Design review: a minibinder against UPF0125 protein F4219_06165

Target, UPF0125 protein F4219_06165 from Gammaproteobacteria bacterium: MRVNVVYAVVGQAWEVDLECPTGTRVIEAVELALEENEFKEVELKGEETFAVWNEVVRRSHVLQDGDRLEILRDLVVSPMERRRMYAKLNKPDPD
Starting design, a 92-residue minibinder and the first reference: SEEIREVIQEALERVEEVERVVDDKLFVNGVLQLRSYYASPDGDPEAIKGQVERILKRYERIEERQGDLPKEMREMGELLEKLYRLAEEEAQ

A model of the two together, with the target as the first chain:
Amino acid sequence: MRVNVVYAVVGQAWEVDLECPTGTRVIEAVELALEENEFKEVELKGEETFAVWNEVVRRSHVLQDGDRLEILRDLVVSPMERRRMYAKLNKPDPD
Amino acid sequence: SEEIREVIQEALERVEEVERVVDDKLFVNGVLQLRSYYASPDGDPEAIKGQVERILKRYERIEERQGDLPKEMREMGELLEKLYRLAEEEAQ
Repeated sequence: MRVNVVYAVVGQAWEVDLECPTGTRVIEAVELALEENEFKEVELKGEETFAVWNEVVRRSHVLQDGDRLEILRDLVVSPMERRRMYAKLNKPDPD
Repeated sequence: SEEIREVIQEALERVEEVERVVDDKLFVNGVLQLRSYYASPDGDPEAIKGQVERILKRYERIEERQGDLPKEMREMGELLEKLYRLAEEEAQ
């Protein structure tokens, strides 16, 4: 089963194609990707979320052949800063 | 193509200002991931089109949730629509 794993930050992106067993879960594929030379510079905080084809998935999600597994970087702007921004635009908080 | 790479580069340069005005991980990460597509020597225009389409669908969901979007977000939407058209032309 072939799965593509991607992680992107400002200024850099890492990507690897994995051959993994049928029934491999998201967290298992992430661990495999982190062992690849393409991901040698990647350091994850452990609080990242995951998506497959731009749809959020859980760590236990079972991957399918041809999936693009996306490790999602956390956003850098706090919820409080966004609330202040929406207050300046005279709009309600989108929460 | 060179034009596709230039549009991707511009989107990536603007993503930090977009991140300041949008609270949506899927959208921001989707734009960041565009870098992975143009790193290939002969980038795949169909793959780029697919990724941009997914980002634009996410854009629409944000717009439905929030209504009027900040200038930075609307300008990113215009870049993404241009990128979609360019990728579509090369895929055909």

All structures and binding outcomes here are computed; none has been measured.

1. The first mutant carries Asp23Pro, in the binder's loop between helices 1 and 2. Asp23 lies against the target's Arg82 and forms a salt bridge with it, but also sits near the target's Asp95, another negative charge. The mutant scores above the reference and replaces it. Pro23 touches the target's Arg82 and Met85, and its backbone hydrogen-bonds to Tyr86. Nearby, the binder's Lys25 gains a hydrogen bond to the target's Thr49 and contact with Leu72. Losing the repulsion from Asp95 may outweigh losing the salt bridge.

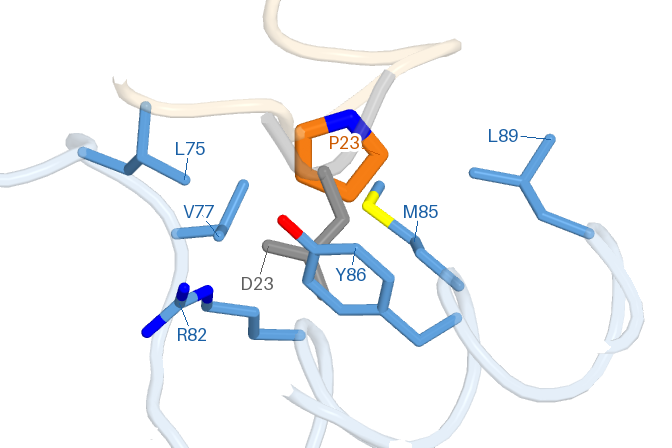
Asp23Pro, with the old side chain gray, the new one orange and the target's residues, including Arg82, Met85 and Tyr86, blue; the old binder is laid onto the new pose. The close-ups each come from a single predicted structure, whose polar contacts are dashed; the text goes by what most predictions agree on, which may be fewer bonds.

2. Glu19Phe changes a helix 1 residue of the binder. Glu19 forms a salt bridge with the target's Arg73, rests on Leu75 and Val76, and hydrogen-bonds to the backbone of Val76. The mutant is expected to be a much weaker binder, so the reference stands. The model does not settle on a placement for Phe19, so its new contacts cannot be read. A likely reason is that Phe, uncharged and nonpolar, can replace neither the salt bridge nor the hydrogen bond.

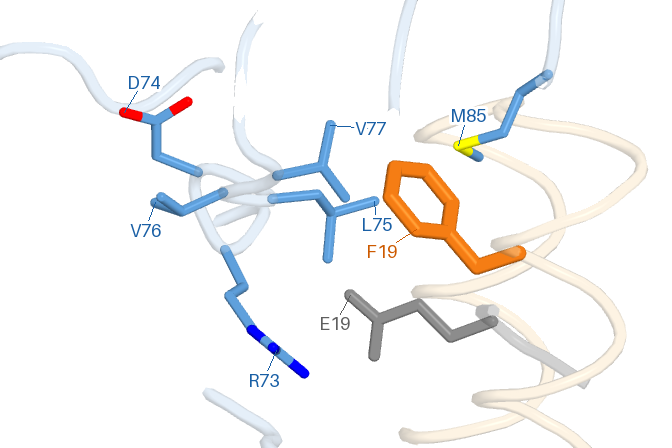
Glu19Phe, shown with the target's Arg73, Leu75 and Val76.

3. This mutant combines Leu26Met/Tyr37Lys/Arg65Met. In helix 2 of the binder, Leu26 nestles against the target's Asn54, Val56 and Leu72, while Tyr37 lies on Arg68; in helix 3, Arg65 rests on Lys91. The mutant scores far below the reference, which is kept. Met26 swaps Val56 for Ala51, Met65 has only marginal contact with Lys91, and Lys37 pairs with the target's Glu15 but sits close to Arg68. That last meeting of positive charges may hurt, though the three mutations cannot be separated.

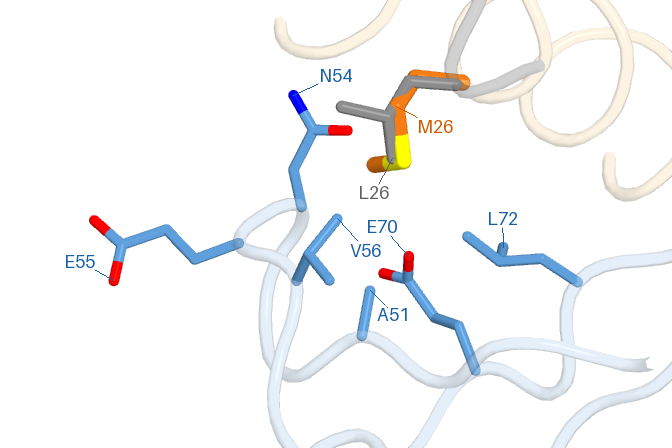
Leu26Met, shown with the target's Ala51, Asn54, Val56 and Leu72.

4. Lys25Ala/Leu26Met alters two neighbors in the binder's helix 2. Lys25 hydrogen-bonds to the target's Thr49, forms a salt bridge with Asp74 and lies along Leu72 and Leu75; Leu26 touches Asn54, Val56 and Leu72. Predicted binding drops sharply, and the reference is unchanged. Ala25 reaches only Leu75, while Met26 touches Ala51, Asn54 and Val56. Both residues lose Leu72, and the small Ala side chain probably leaves part of the surface uncovered; the pair does not show which mutation costs more.

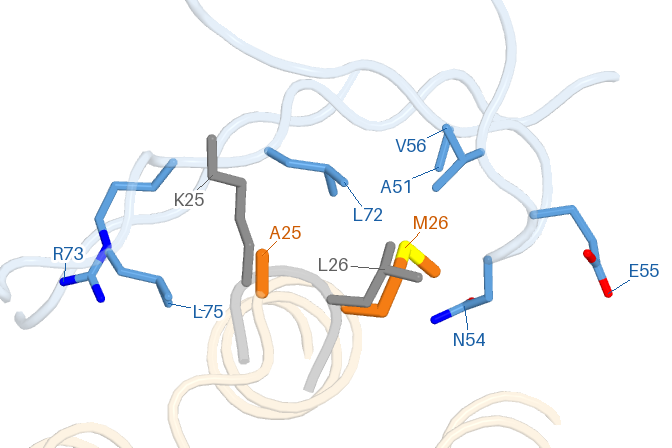
Leu26Met and Lys25Ala, shown with the target's Ala51, Asn54, Val56, Leu72 and Leu75.

5. Three mutations come together here: Glu16Asp/Lys25Pro/Gln33Arg. On the binder, Glu16 in helix 1 rests on the target's Val10, Lys25 has the contacts described above, and Gln33 in helix 2 lies against Val6 and Glu70. The mutant is expected to be a far weaker binder and is set aside. Asp16 has little hold on Val10, and Pro25 touches Leu75 and Arg82 but not Leu72. Arg33 keeps its neighbors and adds a hydrogen bond to Asn54 and a salt bridge with Glu70. Those gains evidently do not compensate, perhaps because the other two side chains cover less of the target.

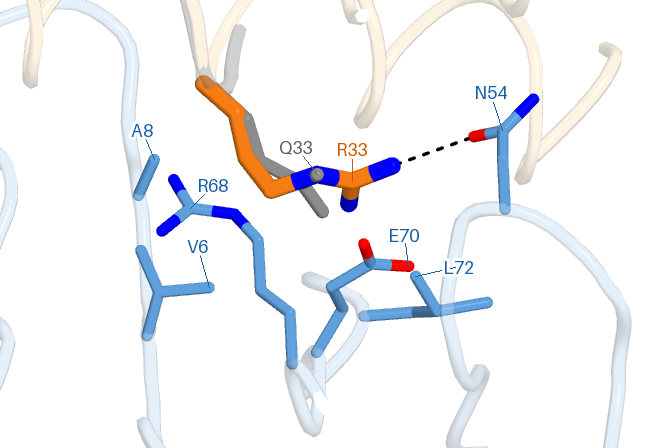
Gln33Arg, shown with the target's Val6, Asn54, Arg68 and Glu70.

6. Pro23Glu/Gln33Glu places two acids on the binder. Pro23 touches the target's Arg82 and Met85, with a backbone hydrogen bond to Tyr86; Gln33 rests on Val6 and Glu70. The mutant scores below the reference, which remains in place. Glu23 loses all of those contacts and only grazes Leu75. Glu33 forms a salt bridge with the target's Arg68 but lies near Glu70, where two negative charges probably repel. Either change could be responsible.

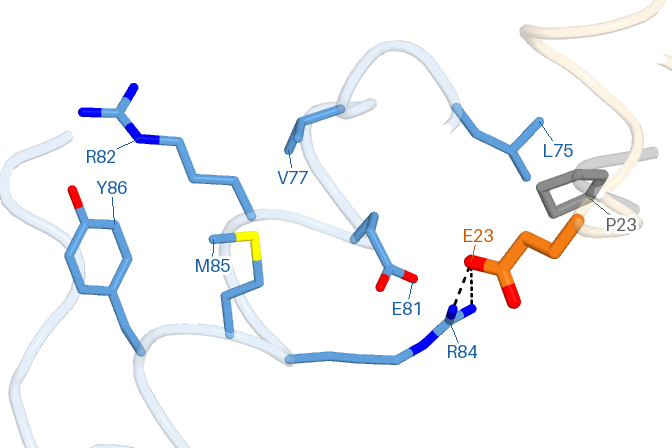
Pro23Glu, shown with the target's Leu75, Arg82, Met85 and Tyr86.

7. Ser36Asp/Arg54Asp changes one residue in helix 2 and one in helix 3 of the binder. Ser36 hydrogen-bonds to the target's Glu15 and Arg68. Arg54 lies over Trp53 and Asn54, and its backbone hydrogen-bonds to Asn54. By prediction this mutant binds much more weakly, and the reference holds. Neither Asp has a dependable modelled position, so the contacts do not explain the fall. One possibility is repulsion between Asp36 and the target's Glu15.

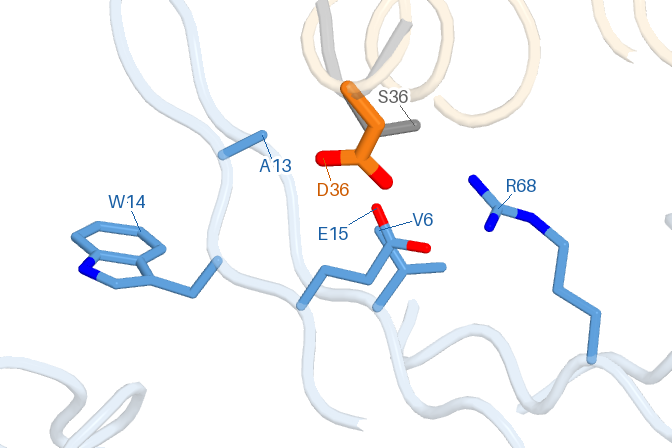
Ser36Asp, with the mutant laid onto the earlier design's pose, shown with the target's Glu15 and Arg68.

8. The next mutant is Arg35Gln/Ser36Val/Arg65Glu. In the binder's helix 2, Arg35 lies along the target's Gly11, Gln12 and Ala13, and Ser36 hydrogen-bonds to Glu15 and Arg68; in helix 3, Arg65 rests on Lys91. The mutant is expected to be a stronger binder and becomes the reference, with all three mutations carried forward. Gln35 hydrogen-bonds to the backbone of Val9, Gly11 and Gln12, Val36 rests on Glu15, and Glu65 has no lasting contact. The polar Gln side chain probably suits this exposed backbone, but the gain belongs to the set.

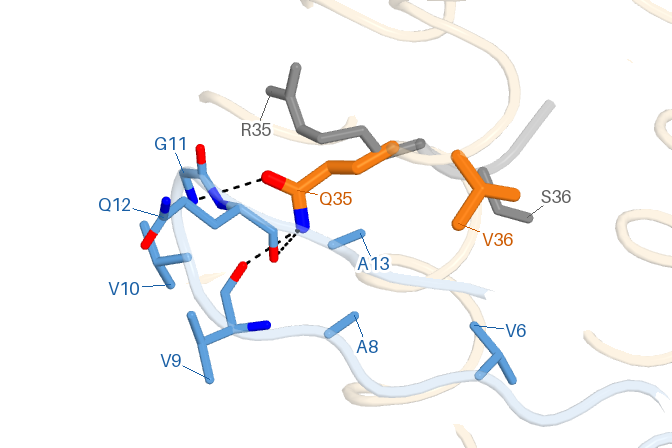
Arg35Gln and Ser36Val, shown with the target's Val9, Gly11, Gln12 and Ala13.

9. Arg54Ser is a single mutation in the binder's helix 3. Arg54 covers the target's Trp53 and Asn54 and makes a backbone hydrogen bond to Asn54, although its charge sits near that of Arg68. The mutant scores far below the reference, which does not change. Ser54 keeps only slight contact with Trp53 and Asn54, while the binder's Gln51 gains a hydrogen bond to Arg68. The short Ser side chain is probably too small to cover Trp53, and relieving the nearby positive charge does not make up for it.

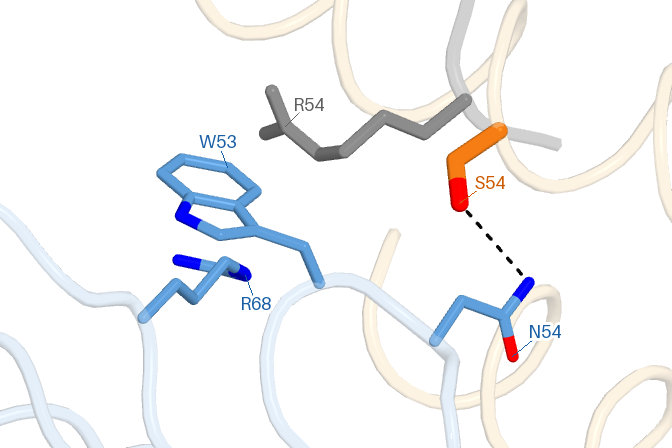
Arg54Ser, shown with the target's Trp53, Asn54 and Arg68.

10. Gln35Thr tests helix 2 of the binder again. Gln35 hydrogen-bonds to the backbone of the target's Val9, Gly11 and Gln12 and rests on Gly11 and Gln12. The mutant scores below the reference and is not kept. Thr35 touches Gln12 and Ala13 but makes none of those hydrogen bonds, most likely because its side chain is shorter.

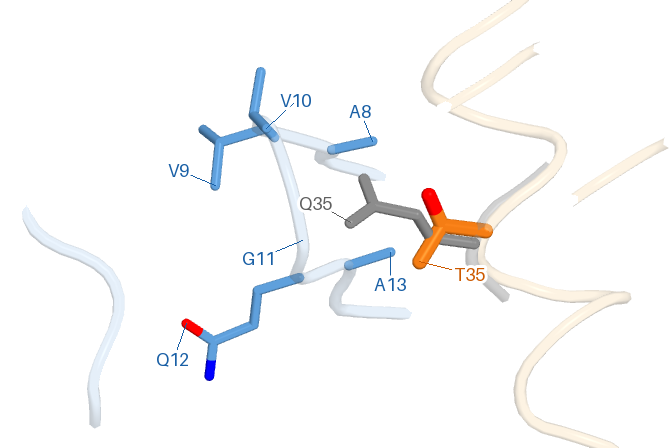
Gln35Thr, shown with the target's Val9, Gly11, Gln12 and Ala13.

11. Glu19Asp/Lys25Glu/Val36Phe spans helices 1 and 2 of the binder. Glu19 holds the target's Arg73, Leu75 and Val76; Lys25 holds Thr49, Leu72, Asp74 and Leu75; Val36 rests on Glu15. A large loss of binding is predicted, leaving the reference as it was. Asp19 keeps the salt bridge with Arg73 but loses its other contacts. Glu25 keeps Thr49 and Leu75 only. Phe36 spreads over Val6, Ala13, Trp14 and Glu15, so added aromatic contact does not rescue the set. The shorter reach of Asp19 may contribute, but no single mutation can be blamed.

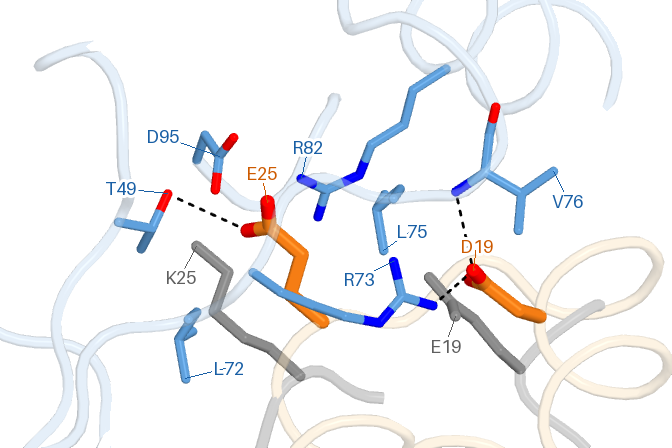
Lys25Glu and Glu19Asp, shown with the target's Thr49, Leu72, Arg73, Leu75 and Val76.

12. Glu19Thr/Gln33Arg/Arg54Met touches all three helices of the binder. Glu19 bridges to the target's Arg73 and holds Leu75 and Val76, Gln33 lies on Val6 and Glu70, and Arg54 covers Trp53 and Asn54. The mutant is expected to bind far more weakly, and the reference stays. Thr19 retains only Leu75. Arg33 adds a hydrogen bond to Asn54 but crowds Arg68, another positive charge. Met54 still touches Trp53 and Asn54, and also Arg68, but loses the backbone hydrogen bond. The uncharged Thr19 cannot pair with Arg73, a plausible part of the loss.

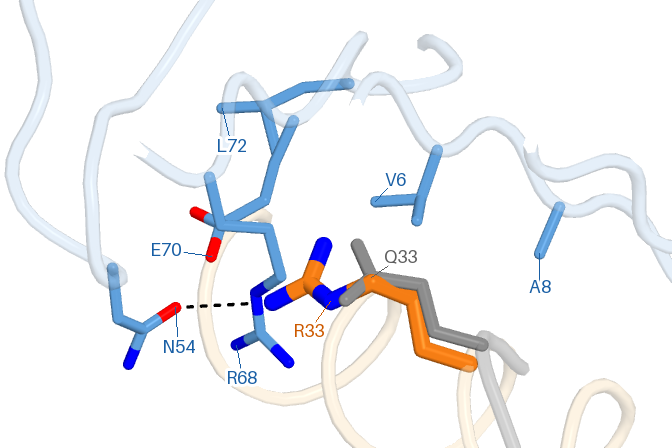
Gln33Arg, shown with the target's Val6, Asn54, Arg68 and Glu70.

13. Glu16Asp stands alone this time, in the binder's helix 1. Glu16 rests on the target's Val10. The mutant scores below the reference, so Glu16 is retained. Asp16 makes only faint contact with Val10 and Arg73, although the binder's Tyr37 gains a hydrogen bond to Arg68. Asp is one carbon shorter, which probably explains the weaker contact.

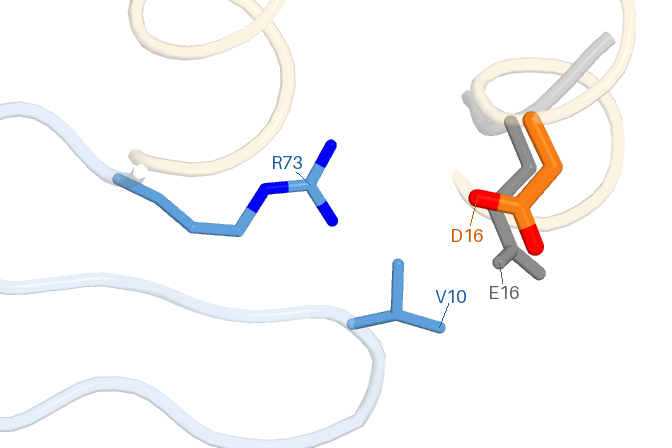
Glu16Asp, shown with the target's Val10 and Arg73.

14. Lys25Tyr/Asn29Tyr/Gln33Asp alters three positions along the binder's helix 2. Lys25 contacts the target's Thr49, Leu72, Asp74 and Leu75; Asn29 lies on Leu72 and Arg73 and hydrogen-bonds to the backbone of Arg73; Gln33 rests on Val6 and Glu70. The mutant scores far below the reference, which is retained. Tyr25 touches Asp74, Leu75 and Pro94 and hydrogen-bonds to Arg82. Tyr29 hydrogen-bonds to the backbone of Val6 and Ala8, and Asp33 pairs with Arg68 near the like-charged Glu70. The bulky Tyr side chains may disturb their surroundings: the binder's Val28 loses Leu75, and Arg54 loses its backbone hydrogen bond.

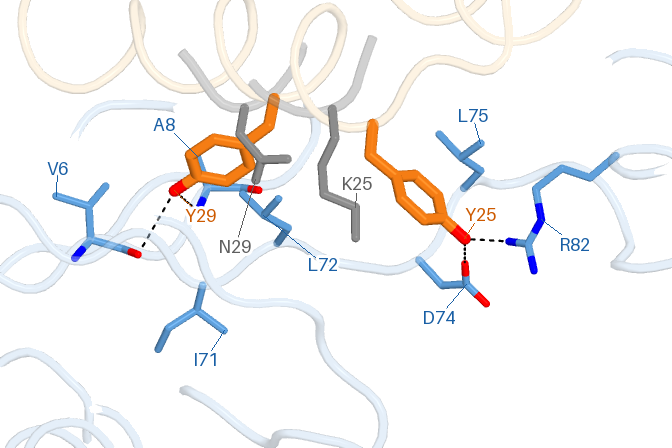
Lys25Tyr and Asn29Tyr, shown with the target's Val6, Ala8, Leu72, Asp74, Leu75 and Arg82.

15. Gln66Met lies in the binder's helix 3, where Gln66 has no lasting contact with the target. The mutant scores about level with the reference, which is kept. Met66 rests on the target's Leu89, a nonpolar match that appears to add little at this edge of the interface.

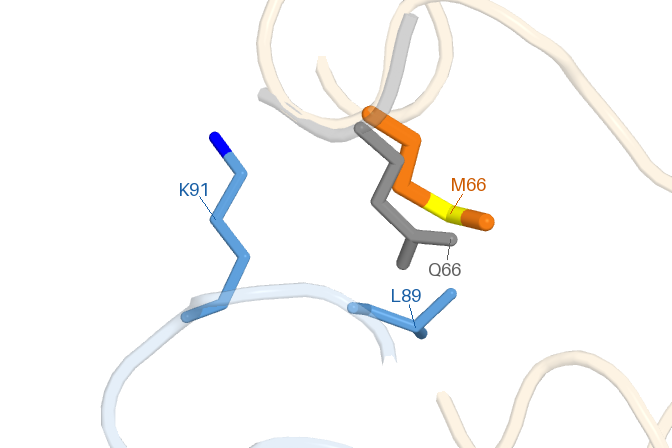
Gln66Met, with the old binder laid onto the new pose, shown with the target's Leu89 and Lys91.

16. Glu19Asp/Leu26His pairs a helix 1 mutation with one in helix 2 of the binder. Glu19 has the target's Arg73, Leu75 and Val76 as partners, and Leu26 rests on Asn54 and Val56. The mutant is expected to be a much weaker binder, and the reference remains. Asp19 keeps the salt bridge with Arg73 and touches Val76, but loses Leu75 and the hydrogen bond to the backbone of Val76. His26 touches Val56 and Leu72. The shorter Asp and the more polar His may both fit less well; their shares are unknown.

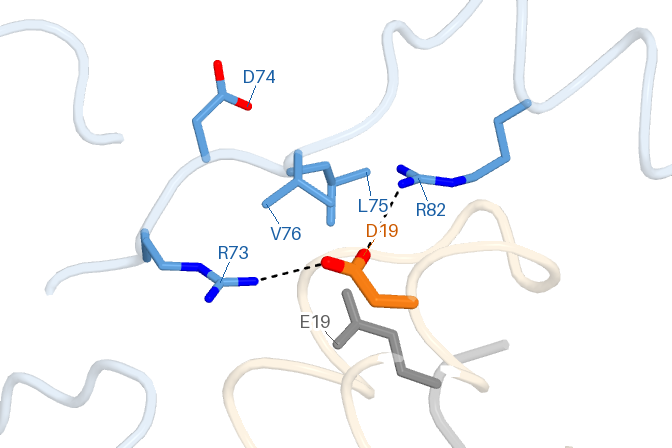
Glu19Asp, shown with the target's Arg73, Leu75 and Val76.

17. Lys25Leu/Ala39Gly changes a helix 2 residue and a loop residue of the binder. Lys25 hydrogen-bonds to the target's Thr49, bridges to Asp74 and lies on Leu72 and Leu75; Ala39 has no lasting contact. The mutant scores above the reference and takes its place, with both mutations kept. Leu25 rests on Thr49, Leu72 and Leu75, and Gly39 still touches nothing steadily. A nonpolar side chain probably suits the two leucines, though Ala39Gly is not tested apart.

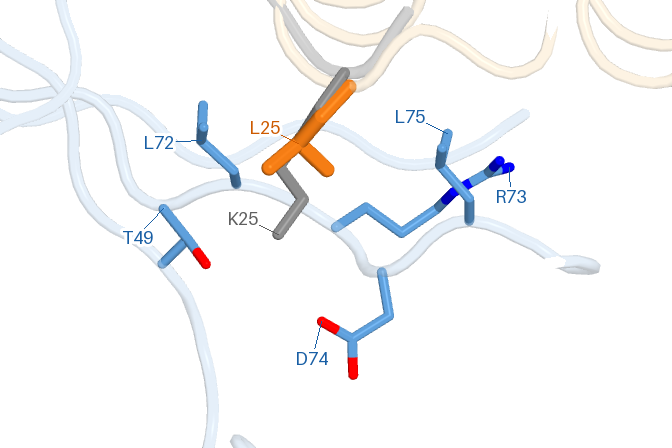
Lys25Leu, shown with the target's Thr49, Leu72, Asp74 and Leu75.

The best design overall is this last reference, which carries Asp23Pro, Lys25Leu, Arg35Gln, Ser36Val, Ala39Gly and Arg65Glu and is predicted to bind far more strongly than the start: SEEIREVIQEALERVEEVERVVPDLLFVNGVLQLQVYYGSPDGDPEAIKGQVERILKRYERIEEEQGDLPKEMREMGELLEKLYRLAEEEAQ

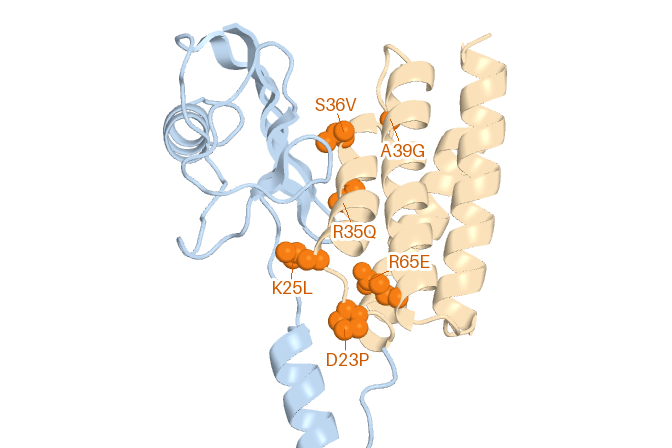
The whole final complex, with the target pale blue, the binder pale orange and the side chains that differ from the start as orange spheres.

What this target wants from a binder, as far as the predictions go, is a close match in both length and polarity. In helix 1, they favor Glu19, which reaches Arg73, Leu75 and Val76 together; Phe alone costs a great deal, and the mutants with Asp or Thr also fall far. Glu16 is favored over the shorter Asp. In helix 3, Arg54 should stay long enough to cover Trp53 and Asn54, since Ser alone is very costly.

In helix 2, position 25 appears to want a nonpolar side chain that keeps Leu72 and Leu75. Leu does so in a winning pair, while Ala, Pro, Glu and Tyr all lose Leu72 in mutants that fall far. Leu26, Asn29 and Gln33 are best left alone, although their replacements were only tested in combination. Position 35 favors Gln, whose side chain hydrogen-bonds to the target's backbone, over Thr. Val36 belongs to a winning set, whereas Asp and Phe there appear only in losing ones.

In the loop, Pro23 is favored over Asp, and a return to an acid, Glu, came with a loss. The predictions advise against shortening the anchoring side chains, placing like charges together, or expecting extra contacts to make up for a lost anchor.